A glutamate on one strand of the target, a DUF4176 domain-containing protein from Bacillaceae, lay where all three heavy-chain CDR loops of the starting antibody Fv met the surface. Structures and binding effects alike were computed with a model, and none was measured.

Target sequence: MLLKKNYLPVGSVVGLYNDSRRLLVIGRQMFSETNHVIRDYAAVDYPNGFTDPKEQLVLFNKQDIEVVYHYGYVDQKELQLDELLTEAEAGKKENKEQ

Starting Fv: VH: QVQLQHSGGGLEQPGGSLRISCAASGFDVDNYAMSWVRQAPGKGLQWVSTIGAWTDLTHYADSVRGRFTVSRDTSKNMVYLQMNSLRVEDTALYYCVKLDTRSAFWGQGTLVTVSS VL: DIQMTQSPATLSVSPGETVTLSCRASQSIDSYLAWYRHKAGQAPMILVSGKGKRASGAPARFSGSGYGTEFTLTITSLQSEDFAVYYCLQVGSYPFTFGQGTKVEVK

Predicted structure:
Amino acid sequence: MLLKKNYLPVGSVVGLYNDSRRLLVIGRQMFSETNHVIRDYAAVDYPNGFTDPKEQLVLFNKQDIEVVYHYGYVDQKELQLDELLTEAEAGKKENKEQ
Amino acid sequence: QVQLQHSGGGLEQPGGSLRISCAASGFDVDNYAMSWVRQAPGKGLQWVSTIGAWTDLTHYADSVRGRFTVSRDTSKNMVYLQMNSLRVEDTALYYCVKLDTRSAFWGQGTLVTVSS
Amino acid sequence: DIQMTQSPATLSVSPGETVTLSCRASQSIDSYLAWYRHKAGQAPMILVSGKGKRASGAPARFSGSGYGTEFTLTITSLQSEDFAVYYCLQVGSYPFTFGQGTKVEVK
């Protein structure tokens, strides 16, 4: 039974609206210093991953996802982390999206 | 191979309700943002509603908000549009759309007619 | 809501001509725009999206450009199947909105 996860696990591969890239999710709730906001996800290009330390992460939110190509690995540690991310989201992201 | 099969269209009276459906094959509806787009007779395309990929975040055009509900049933691989409080101006051909920036796929549509 | 305005409303041209269609957004949508061709009796077909990337299966004669609020679709060497209505769609923010369409018709 797939549980009620709030965030895609790291290792998921997604596509965004208006973007032909495949993106590998490597982080959640990433603070953007440039935009001074928290984004739901951070990703790198798939399949290459991190190949240039000067490359910037791709930051995006749940509503930017057009397609999920692959779900990452989920175990009890990931489920526990999802609960913590959900608690943090309720206090921070809701205020920001207003 | 991707297919989208529509059902549930028909004639209804103003104030009535109707549910239209889109059965998908060749892909999992939970993995794609799925949209409803309509075209009234003699008019252009109008976006109606989207349910997001994987998450159940839903979004609606202002003209249908509060009256229409988009949903999906991943066990049956179906997308639904529940249309309540129908108005004559809701008369249109309704398309189910699998959004994909590289290759969007549109069903053939189902006709909804609202008249007294 | 973001209003999308297409111009011209109607374009009368001969086969083989090159045409340019315009779409203007009421506020910036960065590159979050798609172009569709809609022939009567058929489902709409996506042509170009994003930063001018041609969609899978779209003929090479279609190209798109633009950023922010002003976008164009160029059709080189217009074919018989290109006499249709063209729509731009913004997917930069909800609610998603189509332009009113540009009808391309035989002169």

The prefixes H: and L: mark the binder's heavy and light chains, each numbered sequentially, and unprefixed residues belong to the target. The glutamate was Glu66. Its strand continued through Val67 and Val68, pairing with the backbone of CDR-H1. Nearby, a target loop presented Tyr17 and Asn18 to CDR-H3 and the light chain, while H:Trp54 of CDR-H2 lay against Lys5 through Leu8, Val68 and Tyr71. The starting design served as the current lead until a variant displaced it.

Binding with L:Ser31 to Gln and L:Tyr32 to Trp was predicted to worsen sharply. In CDR-L1, the serine had hydrogen-bonded to Asn18 and the tyrosine had rested against Tyr17 and Asn18. The variant could not be placed reliably on the target. Two larger side chains may have crowded this loop, but neither edit could be blamed alone.

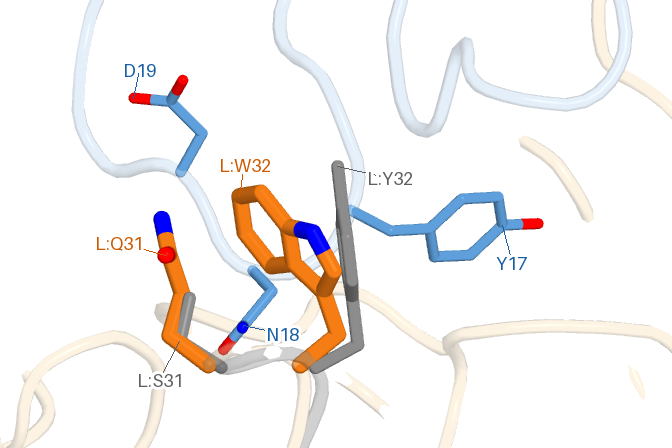
L:Ser31 to Gln and L:Tyr32 to Trp are overlaid on the earlier pose, with old side chains in gray, new ones in orange, and target Tyr17, Asn18 and Asp19 in blue. Throughout, dashed lines are the polar contacts of just the one model drawn; some don't hold up in repeat predictions, and the text doesn't count them.

The binder was modified through H:Trp54 to Phe and H:Thr101 to His, and its predicted affinity fell steeply. The tryptophan had covered the broad patch around Tyr7, and the threonine in CDR-H3 had linked Asn18 and Glu66 by hydrogen bonds. No dependable pose emerged. Phenylalanine offers less surface and histidine is bulkier than threonine, so either could have contributed.

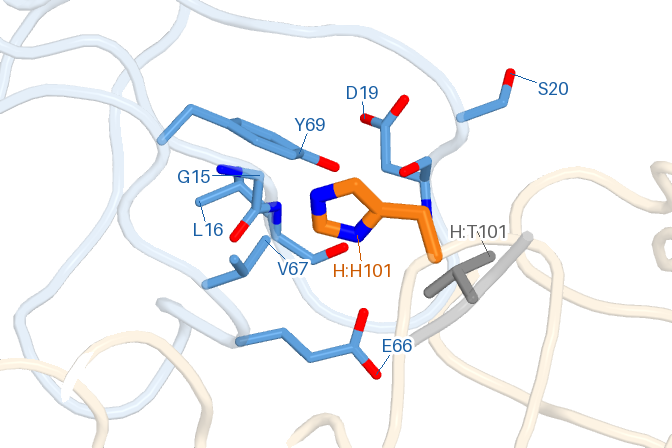
H:Thr101 to His is shown with target residues including Asp19, Ser20 and Glu66.

The change was H:Arg102 to Ile, and the modelled hold on the target became much looser. This CDR-H3 arginine had hydrogen-bonded to the backbone of Ser20, although it sat near the like charge of Arg22. With isoleucine, the model found no convincing placement. In this design, the polar contact may have been worth more than relief from the repulsion.

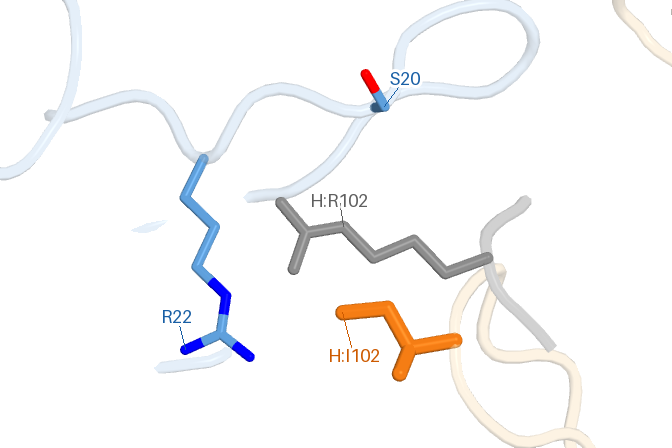
H:Arg102 to Ile is shown with target Ser20 and Arg22.

Predicted binding after L:Tyr32 to Phe was reduced. The edit removed only the hydroxyl from the ring lying against Tyr17 and Asn18, yet the pose became uncertain. That hydroxyl had shown no hydrogen bond to the target, so the contacts left the loss unexplained.

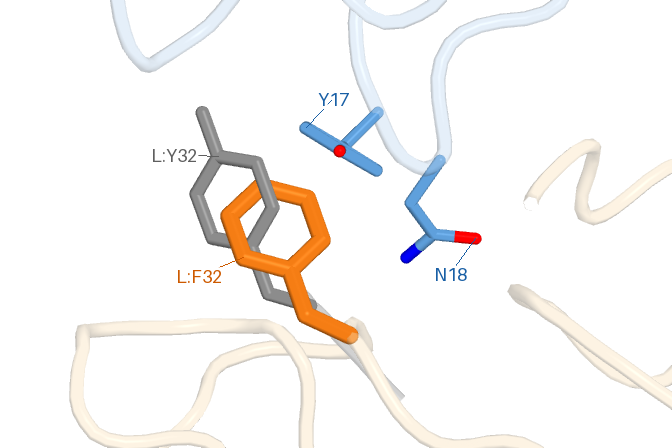
L:Tyr32 to Phe is shown with target Tyr17 and Asn18.

Computed against the current lead, H:Asp100 to Leu was strongly positive for binding. The aspartate in CDR-H3 had put a negative charge close to Glu66, whereas the leucine was neutral and hydrogen-bonded to Glu66 through its backbone. Removing the repulsion probably let the loop settle. H:Arg102 left Ser20 and Arg22 for Gly15 and the backbones of Leu16 and Asp19, while L:Tyr32 eased away from Asn18. This variant became the current lead.

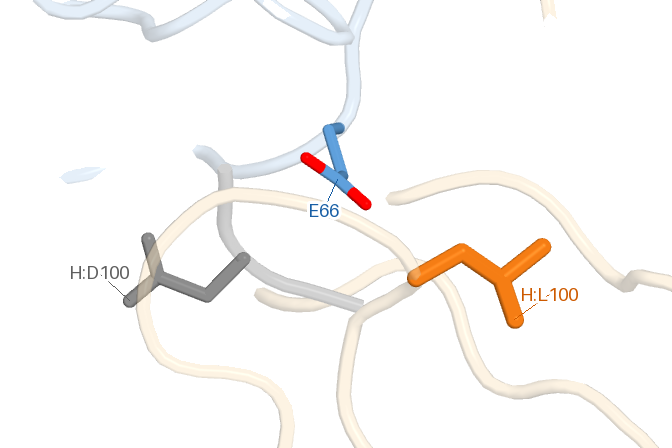
H:Asp100 to Leu is shown beside target Glu66, with the old binder overlaid on the new pose.

Binding with H:Ala53 to Lys and H:Asp56 to Asn was predicted to deteriorate greatly. In CDR-H2, the alanine had sat against Val67 and the aspartate had only grazed Lys4. The variant had no trustworthy pose. A long, charged lysine seemed a poor fit against the valine, though the two edits were not separated.

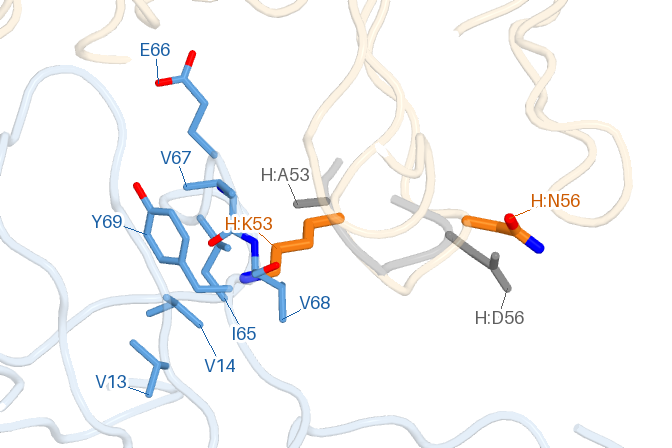
H:Ala53 to Lys and H:Asp56 to Asn are overlaid on the earlier pose near target Ile65 through Tyr69.

With the edits L:Tyr32 to Leu and L:Leu33 to Phe, the binder's predicted affinity dropped a long way. The new leucine leaned on Asn18, which the tyrosine now only brushed, and position 33 kept its backbone hydrogen bond to that residue. Farther off, H:Trp54 gained Val68 but lost Lys5, Asn6 and Tyr7. That distant loss may have outweighed the local gain.

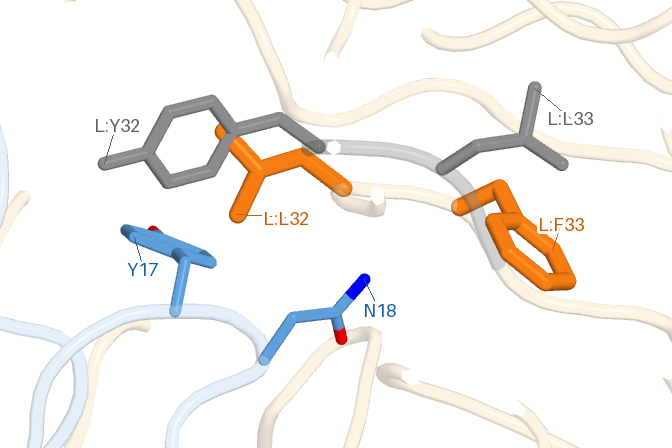
L:Tyr32 to Leu and L:Leu33 to Phe are shown with target Tyr17 and Asn18.

The change was H:Asn31 to Tyr, and the modelled hold was about as tight as before. This CDR-H1 position kept its backbone pairing with Val68, and the ring added packing on the same residue. L:Tyr94 reached Gln63, while H:Trp54 lost Asn6. A contact made by the main chain plausibly explained the tolerance for a new side chain. The edit was not kept.

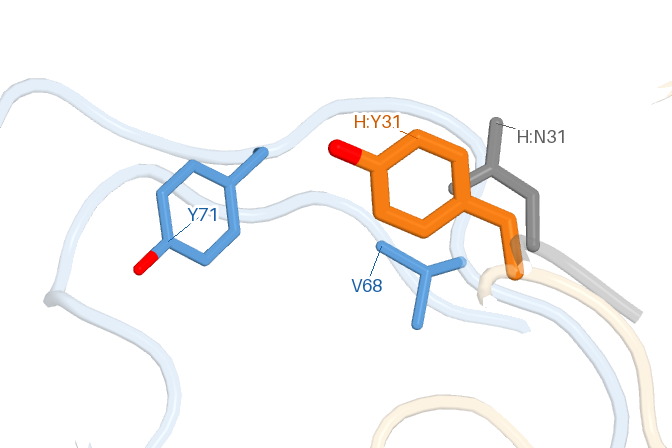
H:Asn31 to Tyr is shown with target Val68 and Tyr71.

Predicted binding after H:Ala53 to Met was greatly reduced. Where alanine had touched Val67, methionine spread across Ile65, Val67 and Val68, and the pose shifted. Despite new contacts nearby, H:Ala33 lost its packing and backbone pairing with Glu66, and H:Trp54 lost Lys5. The extra bulk apparently pushed the binder out of register with the strand.

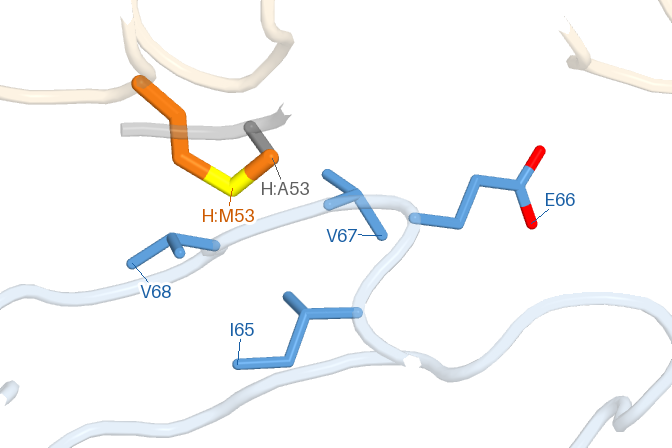
H:Ala53 to Met is shown with target Ile65, Glu66, Val67 and Val68.

Computed against the current lead, H:Leu57 to Asp with L:Leu33 to Ser was negative for binding. The CDR-H2 leucine had lain against Lys62, but the aspartate formed no salt bridge there and merely skimmed Gln63. The serine preserved the backbone bond to Asn18. Lost packing on the lysine was one likely cost, although the light-chain edit could also have mattered.

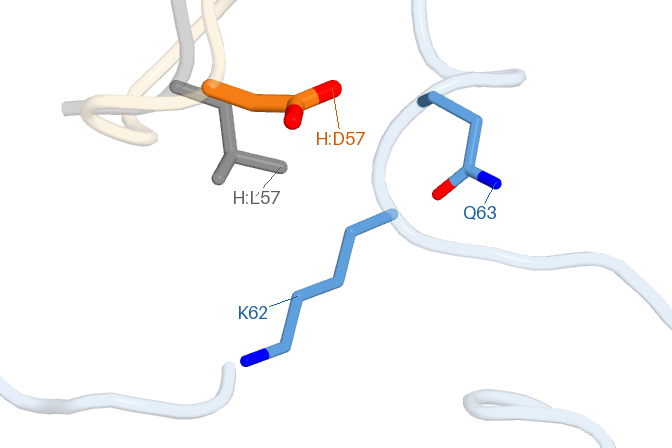
H:Leu57 to Asp is shown with target Lys62 and Gln63.

Binding with H:Thr101 to Asn was predicted to weaken severely. Asparagine retained the backbone hydrogen bond to Glu66 but lost the threonine's side-chain bond to it, along with its contacts to Asn18. L:Leu33 and L:Val91 also let go of Asn18, though L:Tyr32 moved onto it. Polarity alone was evidently insufficient, and the short, branched shape of threonine probably positioned its hydroxyl for the job.

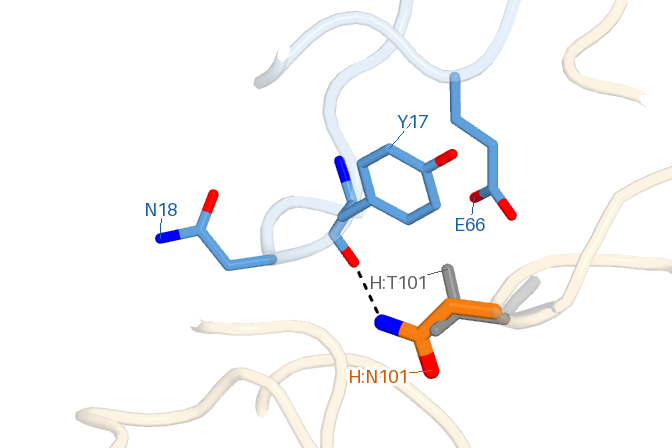
H:Thr101 to Asn is shown with target Tyr17, Asn18 and Glu66.

The binder was altered through H:Tyr32 to Ile and L:Leu33 to Tyr, and its predicted affinity fell heavily. The isoleucine in CDR-H1 still met Val67, as the tyrosine had, but light-chain position 33 lost its backbone bond to Asn18 and made no lasting contact. H:Thr101 also came away from Asn18, and H:Leu99 from Glu66. Loosening around Asn18 was a plausible cause that could not be assigned to either edit.

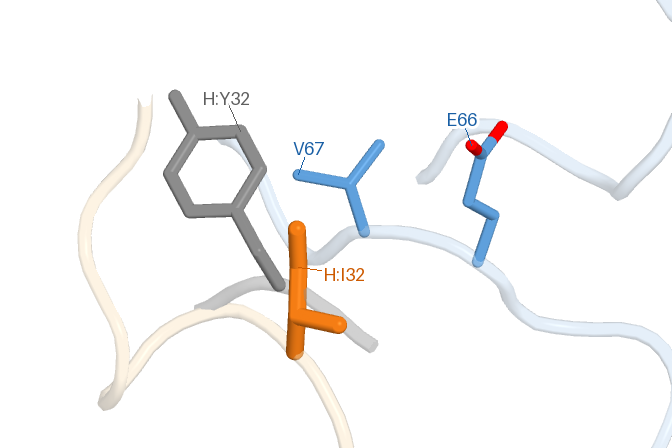
H:Tyr32 to Ile is shown with target Glu66 and Val67.

The change was H:Leu99 to Asp, and the modelled hold was neither clearly tighter nor looser. Both side chains at this CDR-H3 position lay against Glu66, and H:Ala53 and H:Arg102 gained packing there. The contacts did not explain why an acid was tolerated here when removing one next door had helped so much. The current lead stayed.

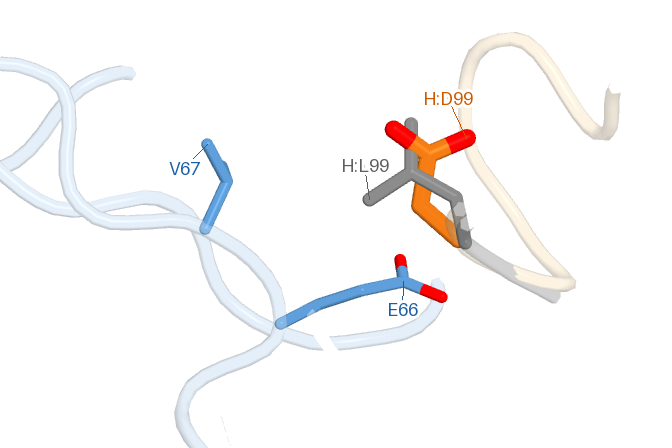
H:Leu99 to Asp is shown with target Glu66 and Val67.

Predicted binding after H:Ala53 to Gly and H:Leu99 to His was much reduced. Glycine gave up alanine's contact with Val67 and scarcely reached Val68, while histidine kept Glu66 and extended to Val67. H:Arg102 lost Val67, and a new salt bridge between H:Asp30 and Lys4 did not rescue the variant. The missing methyl or the added ring could each have disturbed the fit along the strand.

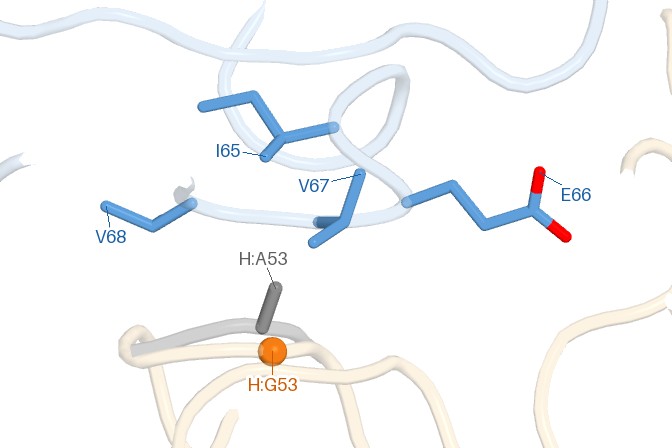
H:Ala53 to Gly is shown with target Ile65, Glu66, Val67 and Val68.

Computed against the current lead, H:Tyr32 to Trp was negative for binding. Tryptophan rested on Val67 just as tyrosine had. The larger ring found no new partner, and the contacts gave no clear reason for the decline.

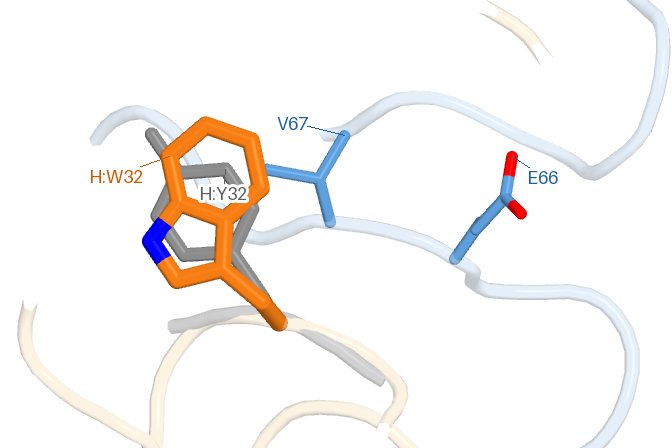
H:Tyr32 to Trp is shown with target Glu66 and Val67.

Binding with H:Arg102 to Ile, now alongside H:Leu100, was predicted to improve. The arginine had packed against Gly15 and Val67, formed a salt bridge with Glu66, and hydrogen-bonded to Tyr69 and the backbones of Leu16, Asp19 and Arg21. Isoleucine instead nestled against Gly15, Leu16 and Glu66, bonding to the glutamate through its backbone. L:Tyr32 regained Asn18 as L:Leu33 lost it.

The same edit had been predicted to do great harm alongside H:Asp100. Once that acid was gone and the loop had resettled, a compact nonpolar side chain may have suited the spot better than a charged one that is costly to bury. This variant became the current lead.

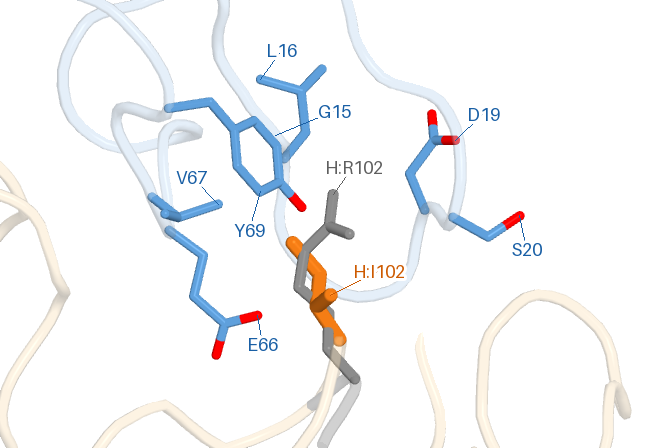
H:Arg102 to Ile is shown with target residues including Gly15, Leu16 and Glu66.

The binder was modified through H:Leu99 to Gly and L:Val91 to Thr, and its predicted affinity rose. Glycine all but surrendered the leucine's contact with Glu66. In CDR-L3, valine had hardly reached Tyr17 and Asn18, whereas the similarly shaped threonine packed against Tyr17 and hydrogen-bonded to Asn18. H:Ala33 gained Tyr17 and H:Ile102 gained Asn18 and Asp19, while L:Ser31 lost its backbone bond to Asn18. The added hydroxyl and the freed space may both have helped, but neither edit was tested alone. Both were carried forward.

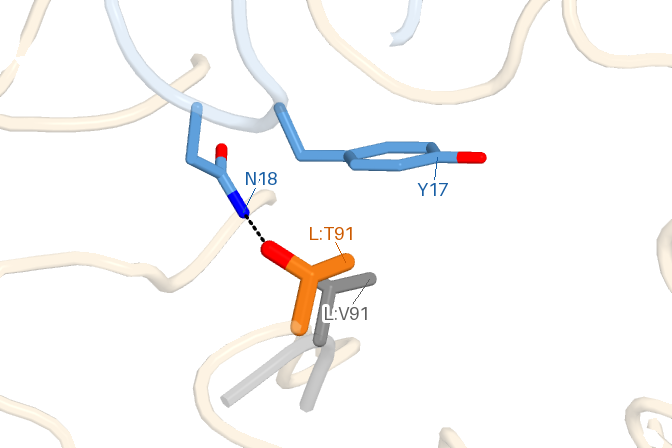
L:Val91 to Thr is shown with target Tyr17 and Asn18.

That variant was the best design overall, combining H:Leu99 to Gly, H:Asp100 to Leu, H:Arg102 to Ile and L:Val91 to Thr. It had a confidently modelled interface and was predicted to bind far better than the start.

Final Fv: VH: QVQLQHSGGGLEQPGGSLRISCAASGFDVDNYAMSWVRQAPGKGLQWVSTIGAWTDLTHYADSVRGRFTVSRDTSKNMVYLQMNSLRVEDTALYYCVKGLTISAFWGQGTLVTVSS VL: DIQMTQSPATLSVSPGETVTLSCRASQSIDSYLAWYRHKAGQAPMILVSGKGKRASGAPARFSGSGYGTEFTLTITSLQSEDFAVYYCLQTGSYPFTFGQGTKVEVK

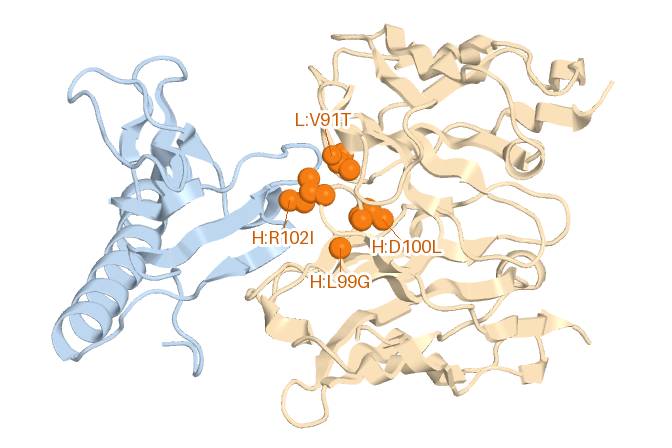
The final complex is shown with the target in pale blue, the binder in pale orange, and side chains that differ from the start as orange spheres.

The predictions favored a binder that surrounded Glu66 with backbone hydrogen bonds from CDR-H3, with an uncharged residue at H:100 and threonine at H:101 bridging to Asn18. Isoleucine was preferred at H:102, but only after the acid at H:100 had gone. Along the strand, they favored backbone pairing from H:31 and H:33, a small alanine at H:53 and tyrosine at H:32 against Val67. Tyr17 and Asn18 were best served by tyrosine at L:32, packing from L:Phe96, and threonine at L:91 together with glycine at H:99. The best design also kept the broad ring of H:Trp54 on the Tyr7 patch and H:Leu57 against Lys62, though neither was changed in isolation.

The predictions argued against a negative charge at H:100, bulk at H:53, and replacing H:Thr101 or the tyrosine at position 32 of either chain. Extra contacts were not favored when they came at the expense of the backbone pairing with Glu66 or the grip on Asn18.